# Tuning an antibody against a bacterial RidA protein

The target is a bacterial protein of the RidA family. Its site is a mostly helical surface where charged side chains mix with a few hydrophobic ones.

Target sequence: MKEIIDTNQAAKPGGHFSQGIKINNRVYVAGQPPVDPKTGKIPETIEEQTRIALINIKHVLEAAGAKLEDVVKINTYLTNVDDFKRYDKVYQEFFTDNLPVRTTIGCSLKGIPLEIDAIAEL

Starting antibody Fv: VH: EVTLKESGPALVKPTQTLTLTCTFSGFSLANELAKPGWIRQPPGKALEWLANILFIDNKVYNPSLKNRLTISKDTSKNQVVLTMTNMDPVDTATYYCARLTDKGFDVWGQGTMVTVSS VL: DIQMTQSPSSLSASVGDRVTITCLASEDIYKLLAWYQQKPGKAPKLLIYAASSLQSGVPSRFSGSGSGTDYTLTISSLQPEDFATYYCQQDANLTPTFGGGTKVEIK

Predicted starting complex, target first:
């Protein structure tokens, strides 16, 4: 059964899509911008942006009964690929063991500097 | 103003377990941005990193001491605890707690001297 | 792990001198390097982060430079209060490591 996940603890969808979906033991987390859900603001540094995006993912997972350790795949989208090392340093602080598979690309994003999505298996 | 204060024994016998506590004031360890950690310095020698708590309570340890170290936090008491097993005279040092940020260790405690001898 | 080799281990200089301390990493650390000052009996103090950025409240006579594996801390005009030991620390991975330290003595 398809379960729609919606929490106030992460960025609200900025378009016509679900924040998260749980089907069976799999959770799909929509791309999270680096938007602080309490303030609606995007911080200035890639380090803070990465941290907020990953925390948003964590909160969507928790609303679905999952944890960051259940993540099996991460996709990261950077508007500036030169930020990769600074982004990756923060990323490593969230994923220390049982690492998910990962793809990171440079691309244009509408009005945001970074976006991260995730798939988790319970 | 953020301040850190270490507390614990000044003297430990060889083979005993050292437990050190760091109390944070002016900053909440419930903050998901907090990365408290421990660094030691033997008398007259260089700084040696021991352990940190990272975001979402992930923990990392100095690989050479990994089997002997445990770091934890108690957000209700705003404290960070380091436990180091099987102490030896070579572990005699000043032990500092410190806060790690994207800029480095920006706030340090005053340090506590721990002597390991019989 | 990433080894940090700091040189010299000590130096003596006069007030007003230009002092240079170097730090060599065992691999590229992408300018993720911090410098600390430690005075006797005190905890270390963060001076420079990201190789070249001054921490708030640090005098402009301190500067950092470098890239790749080679990094330098410079004190442009040594003052009496700069008598201290200086440490570099890499911030490129989850296991930060410090250099061996450089003791600066005023002669």
């Amino acid at each position: 059964m398809k379960e729609i996940i919606d929490t106030n603890q992460a960025a609200k969808p900025g378009g016509h899509f679900s924040q998260g979906i749980k089907i069976n033991n799999r959770v799909y987390v929509a791309g999270q911008p680096p938007v602080d859900p309490k303030t609606g603001k995007i911080p200035e540094t890639i380090e803070e942006q990465t941290r907020i995006a990953l925390i948003n993912i964590k909160h969507v997972l928790e609303a679905a009964g999952a944890k960051l350790e259940d993540v099996v795949k991460i996709n990261t989208y950077l508007t500036n690929v030169d930020d990769f090392k600074r982004y990756d340093k923060v990323y490593q602080e969230f994923f220390t063991d049982n690492l998910p598979v990962r793809t990171t690309i440079g691309c244009s994003l509408k009005g945001i500097p970074l976006e991260i999505d995730a798939i988790a298996e319970l | 103003e953020v301040t850190l204060k270490e507390s614990g024994p000044a003297l430990v016998k060889p083979t005993q377990t050292l437990t050190l506590t760091c109390t944070f004031s002016g900053f909440s360890l419930a903050n998901e941005l907090a990365k408290p950690g421990w660094i030691r310095q033997p008398p007259g020698k260089a700084l040696e990193w021991l352990a940190n708590i990272l975001f979402i309570d992930n923990k990392v340890y100095n690989p050479s001491l990994k089997n002997r170290l445990t770091i934890s936090k108690d957000t209700s008491k705003n404290q960070v605890v380091l436990t180091m097993t099987n102490m030896d005279p070579v572990d005699t040092a000043t032990y500092y707690c410190a806060r790690l940020t994207d800029k480095g260790f920006d706030v340090w405690g005053q340090g506590t001297m721990v002597t390991v001898s019989s | 792990d990433i080894q940090m080799t700091q040189s010299p281990s000590s130096l003596s200089a006069s007030v007003g001198d230009r002092v240079t301390i170097t730090c060599l990493a065992s691999e590229d650390i992408y300018k993720l390097l911090a410098w600390y000052q430690q005075k006797p009996g005190k905890a270390p103090k963060l001076l420079i982060y990201a190789a070249s950025s001054l921490q708030s409240g640090v005098p402009s006579r301190f500067s950092g430079s470098g890239s790749g594996t080679d990094y330098t801390l410079t004190i442009s005009s040594l003052q009496p209060e700069d008598f201290a030991t200086y440490y570099c620390q890499q911030d490129a991975n989850l296991t930060p490591t410090f250099g061996g330290g450089t003791k600066v003595e005023i002669k």

Antibody residues are marked HC (heavy chain) or LC (light chain) and numbered sequentially along each chain; unmarked residues belong to the target. Each variant is compared with its parent, the best design so far. All structures and effects on binding are computational judgments of a modelled interface, not measurements.

## 1. HC L54→H

What happens when histidine replaces this CDR-H2 leucine? The mutation is predicted to be strongly deleterious. HC L54 rests against E93 in the parent, while the variant cannot be placed reliably on the target. A polar ring may fit poorly where the aliphatic side chain sits, so leucine stays.

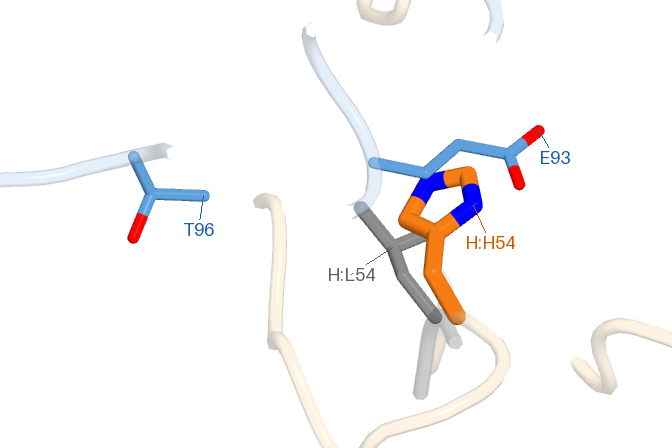
HC L54→H near E93 and T96, with the old side chain gray, the new one orange and target residues blue. Only one of the repeated predictions is pictured each time, with dashes for its possible hydrogen bonds; a bond that most other predictions lack is treated as absent in the text.

## 2. LC L32→F

How does phenylalanine fare at this CDR-L1 position? Predicted affinity is higher. Leucine makes no consistent contact, whereas the ring lies against K85, R86 and K89. Lysine and arginine have long hydrocarbon stems, and reaching them probably gives this position a steady hold. The variant becomes the parent.

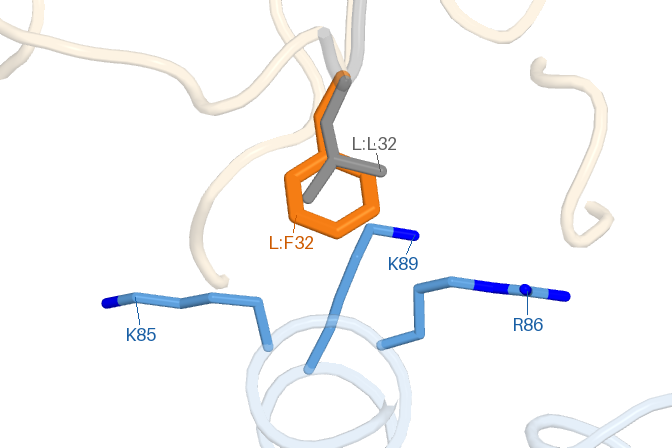
LC L32→F beside K85, R86 and K89.

## 3. HC L33→H

What does histidine do in place of a CDR-H1 leucine? It is expected to help, and it is carried forward.

Leucine packs against R51 and I55, but histidine finds no lasting partner. Elsewhere, HC F55 trades E93 for I55, HC I56 leaves L68, and HC E32 loses its salt bridge to K58. These changes do not explain the gain.

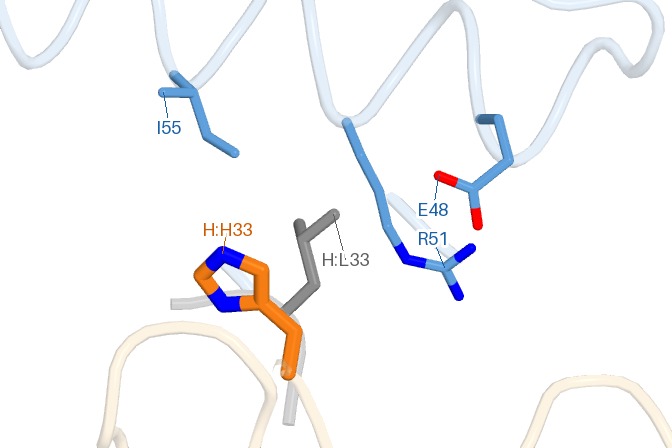
HC L33→H with E48, R51 and I55.

## 4. HC K35→R + HC I56→N + LC F32→L + LC S53→T

How do these mutations across both chains add up? Together they are predicted to diminish binding sharply, and none is kept.

HC R35 preserves the salt bridge to E93, and LC position 53 has no stable contact either way. HC I56 packs against F94, but asparagine only grazes K58 and L68. LC L32 merely brushes K85 and R86, giving up the ring's fuller contact. Lost packing at these two positions is a plausible cause, though the blame cannot be apportioned.

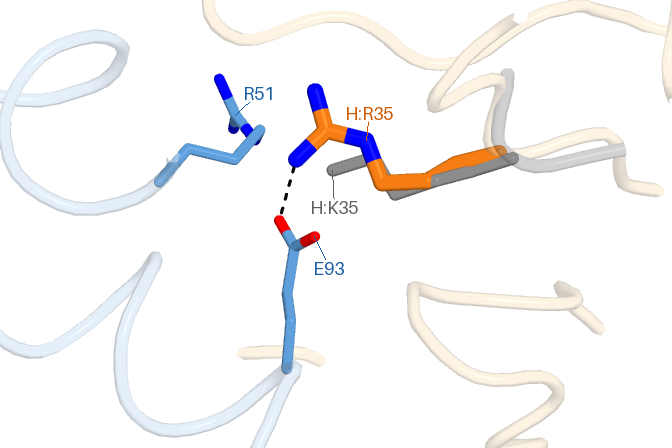
HC K35→R with R51 and E93.

## 5. HC I56→D

What if this CDR-H2 isoleucine becomes an acid? Predicted affinity is lower. Aspartate exchanges packing against F94 for a salt bridge to K58. The antibody also shifts: HC L54 and LC L94 lose E93, and HC F55 loses R51. The new ion pair apparently cannot repay the lost packing, and the parent stands.

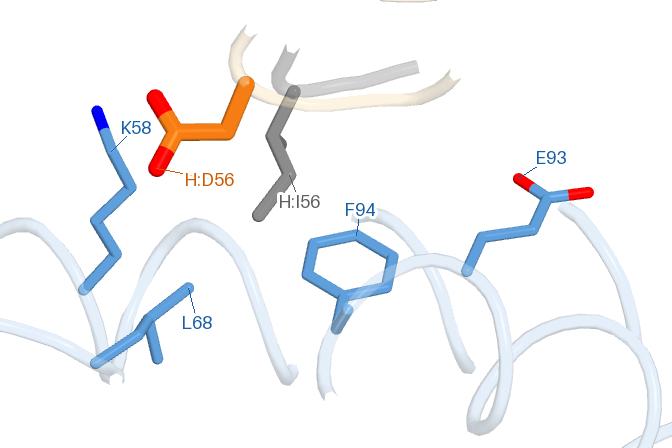
HC I56→D among K58, L68, E93 and F94.

## 6. LC Y30→W

Does a larger aromatic ring matter here in CDR-L1? The swap is predicted to be neutral. Tyrosine and tryptophan both lean on K85, so the extra surface seems to find nothing more to do. Tyrosine remains.

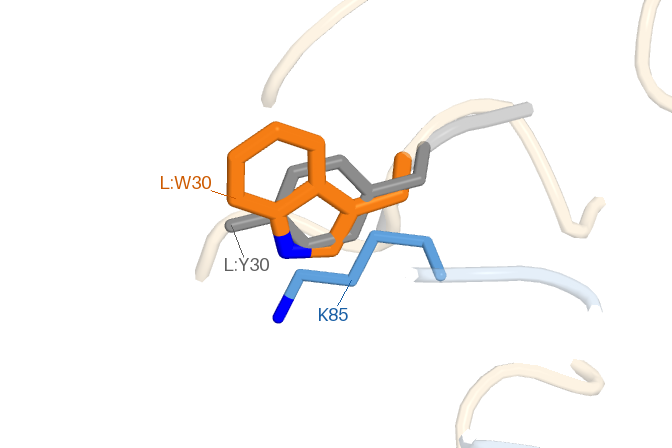
LC Y30→W next to K85.

## 7. HC H33→L + HC K35→R + HC F55→P + LC P96→L

What comes of changing CDR-H1, CDR-H2 and CDR-L3 at once? The combination is predicted to boost binding, and all four mutations enter the parent.

The restored HC L33 again meets R51 and I55, while neighbouring HC E32 picks up I55 and recovers its salt bridge to K58. HC R35 pairs with E93 as lysine does, without lysine's packing there. HC P55 sits against E93 and F94, where phenylalanine touches R51, I55 and F94. LC position 96 has no persistent contact before or after. This variant alone cannot assign the credit.

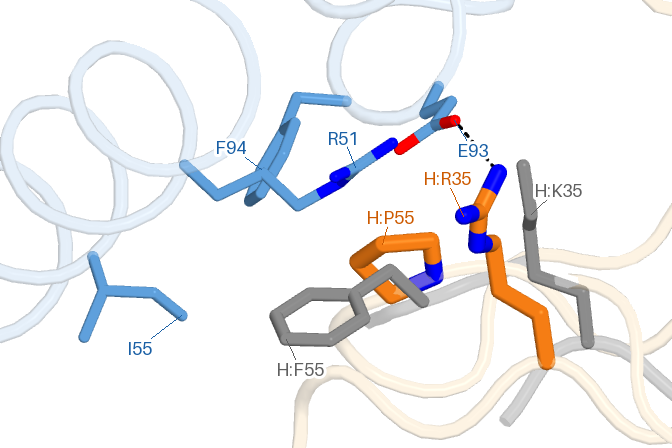
HC F55→P + HC K35→R with R51, I55, E93 and F94.

## 8. HC R35→E

What does reversing this CDR-H1 charge do? It is expected to hurt, so arginine stays.

The position lies between opposite target charges. Arginine pairs with E93 while sitting close to positive R51; glutamate pairs with R51 while sitting close to negative E93. The trade looks even, but the result suggests that E93 is the more useful partner. LC D91 also loses a backbone hydrogen bond with K89.

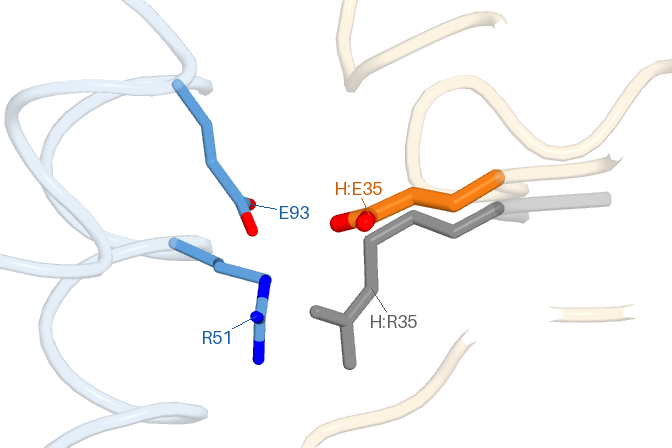
HC R35→E beside R51 and E93.

## 9. HC L33→N + HC L54→I + HC D102→R + LC Y30→R

How does the interface respond to two replaced leucines and two new arginines? Predicted affinity is far lower, and the parent is unchanged.

No dependable complex emerges, so only the old contacts can be read. HC L33 packs against R51 and I55, HC L54 against E93, and LC Y30 against K85. In CDR-H3, HC D102 forms a salt bridge with R51. Arginine there could turn attraction into repulsion, but any of the four mutations may contribute.

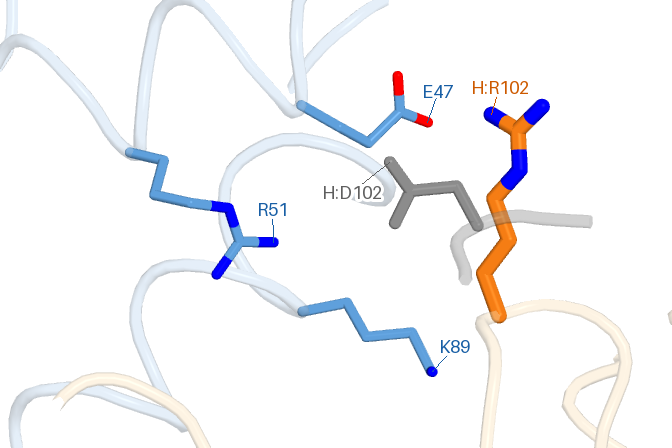
HC D102→R with E47, R51 and K89.

## 10. LC F32→M

How does flexible methionine compare with the CDR-L1 ring? Predicted affinity is about the same. Methionine keeps the packing against K85 and R86 but lets go of K89. This suggests that a long nonpolar side chain can serve about as well as phenylalanine, which stays in the parent.

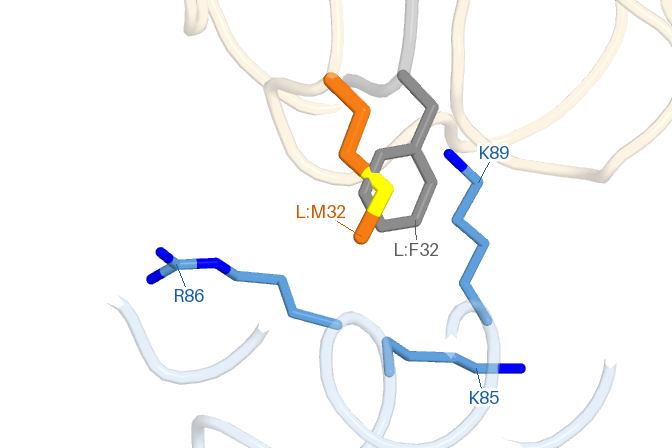
LC F32→M near K85, R86 and K89.

## 11. LC A92→I

What does added bulk do at this CDR-L3 position? It is expected to make little difference. Alanine and isoleucine each only skim K89, so the larger side chain appears to add little interface, although HC N58 gains contact with T96. Alanine is retained.

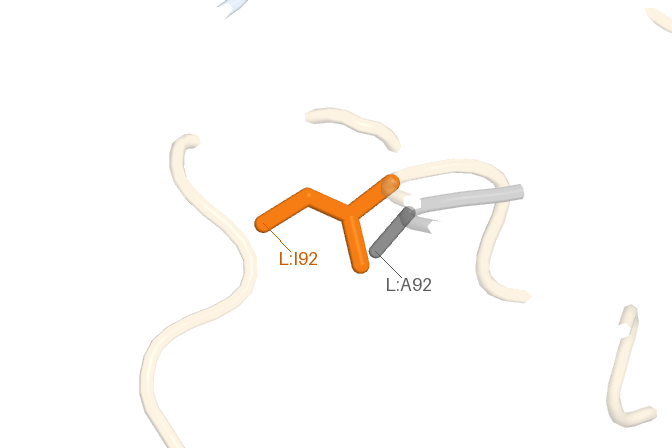
LC A92→I, with no target residue close enough to be drawn.

## 12. HC R35→D

What about aspartate, the shorter acid, at this CDR-H1 position? It is predicted to be severely deleterious and is not adopted. The variant has no trustworthy bound arrangement. Like glutamate, aspartate removes the positive partner of E93, and it may also be too short to compensate by pairing with R51.

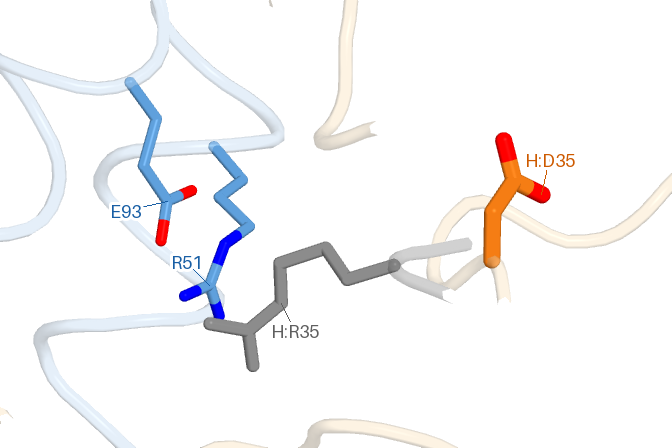
HC R35→D laid onto the parent's pose, with R51 and E93.

## 13. HC P55→F

What if this CDR-H2 proline alone returns to phenylalanine? The reversal is predicted to diminish binding, so proline stays.

Both residues touch E93 and F94, and phenylalanine adds R51, so lost packing does not explain the result. Proline restricts the backbone and may hold the loop in a suitable shape. Whatever the mechanism, this comparison isolates a predicted benefit for one of the mutations in variant 7.

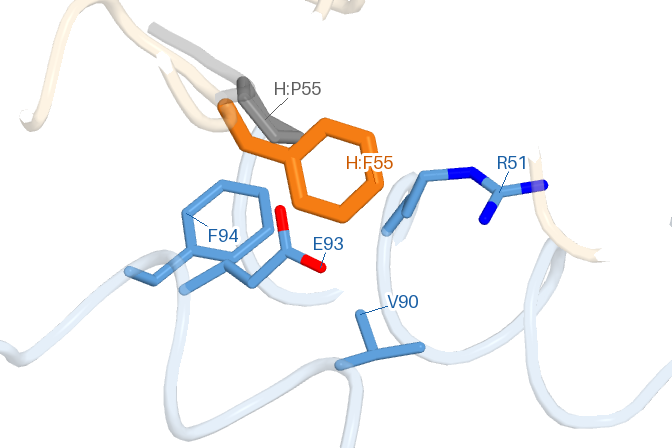
HC P55→F among R51, V90, E93 and F94.

## 14. LC F32→Y

What does adding a hydroxyl to this CDR-L1 ring do? It is predicted to be beneficial, and tyrosine is kept. The ring still lies against K89 but gives up K85 and R86, and it gains a hydrogen bond to E47. A hydroxyl suits a carboxylate partner, and this polar link plausibly outweighs the lost packing.

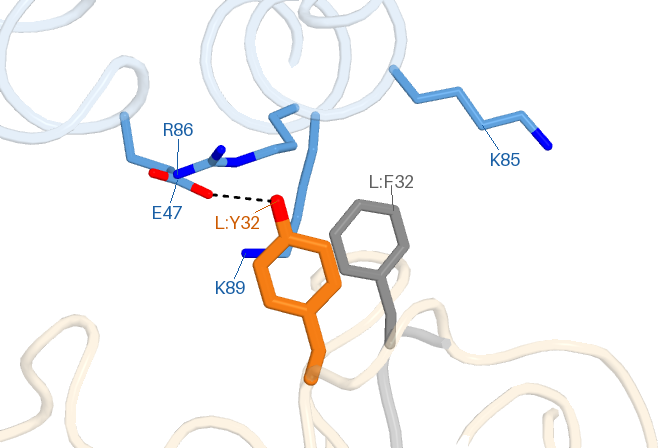
LC F32→Y with E47, K85, R86 and K89.

## What this target wants from a binder

Variant 14 is the best design overall, with predicted affinity far higher than the start. Its net changes are HC K35→R + HC F55→P + LC L32→Y + LC P96→L.

Final sequence: VH: EVTLKESGPALVKPTQTLTLTCTFSGFSLANELARPGWIRQPPGKALEWLANILPIDNKVYNPSLKNRLTISKDTSKNQVVLTMTNMDPVDTATYYCARLTDKGFDVWGQGTMVTVSS VL: DIQMTQSPSSLSASVGDRVTITCLASEDIYKYLAWYQQKPGKAPKLLIYAASSLQSGVPSRFSGSGSGTDYTLTISSLQPEDFATYYCQQDANLTLTFGGGTKVEIK

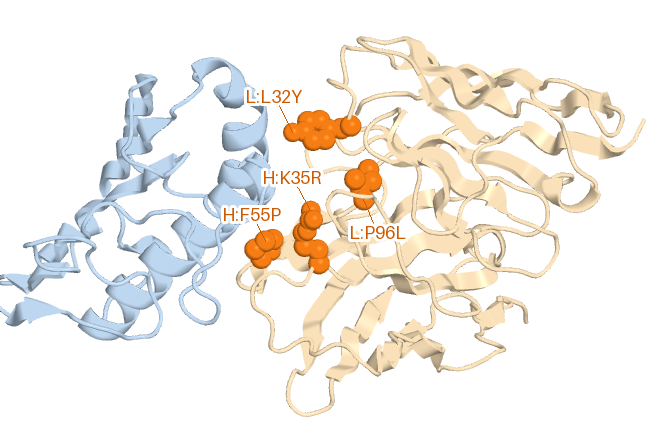
The whole final complex, with the target pale blue, the antibody pale orange and side chains that differ from the start as orange spheres.

The predictions favor nonpolar CDR-H2 packing around E93 and F94, using leucine at HC 54, proline at HC 55 and isoleucine at HC 56. HC N58 adds hydrogen bonds to the target backbone there, and LC L94 covers Q92 and E93, though neither is varied.

They also favor a positive side chain at HC 35 to pair with E93; arginine and lysine are never compared alone. Further modelled salt bridges join HC E32 to K58, HC D102 to R51 and LC D91 to K89. At LC 32, the preference is tyrosine, which packs against K89 while bonding to E47. LC 30 accepts tyrosine or tryptophan against K85. HC L33 covers R51 and I55, yet histidine does better in an earlier parent, leaving that choice open.

The predictions argue against acids at HC 35 or HC 56, histidine at HC 54, phenylalanine in place of HC P55, and leucine at LC 32. A new salt bridge is not expected to help here when it costs the pairing with E93 or the packing against F94.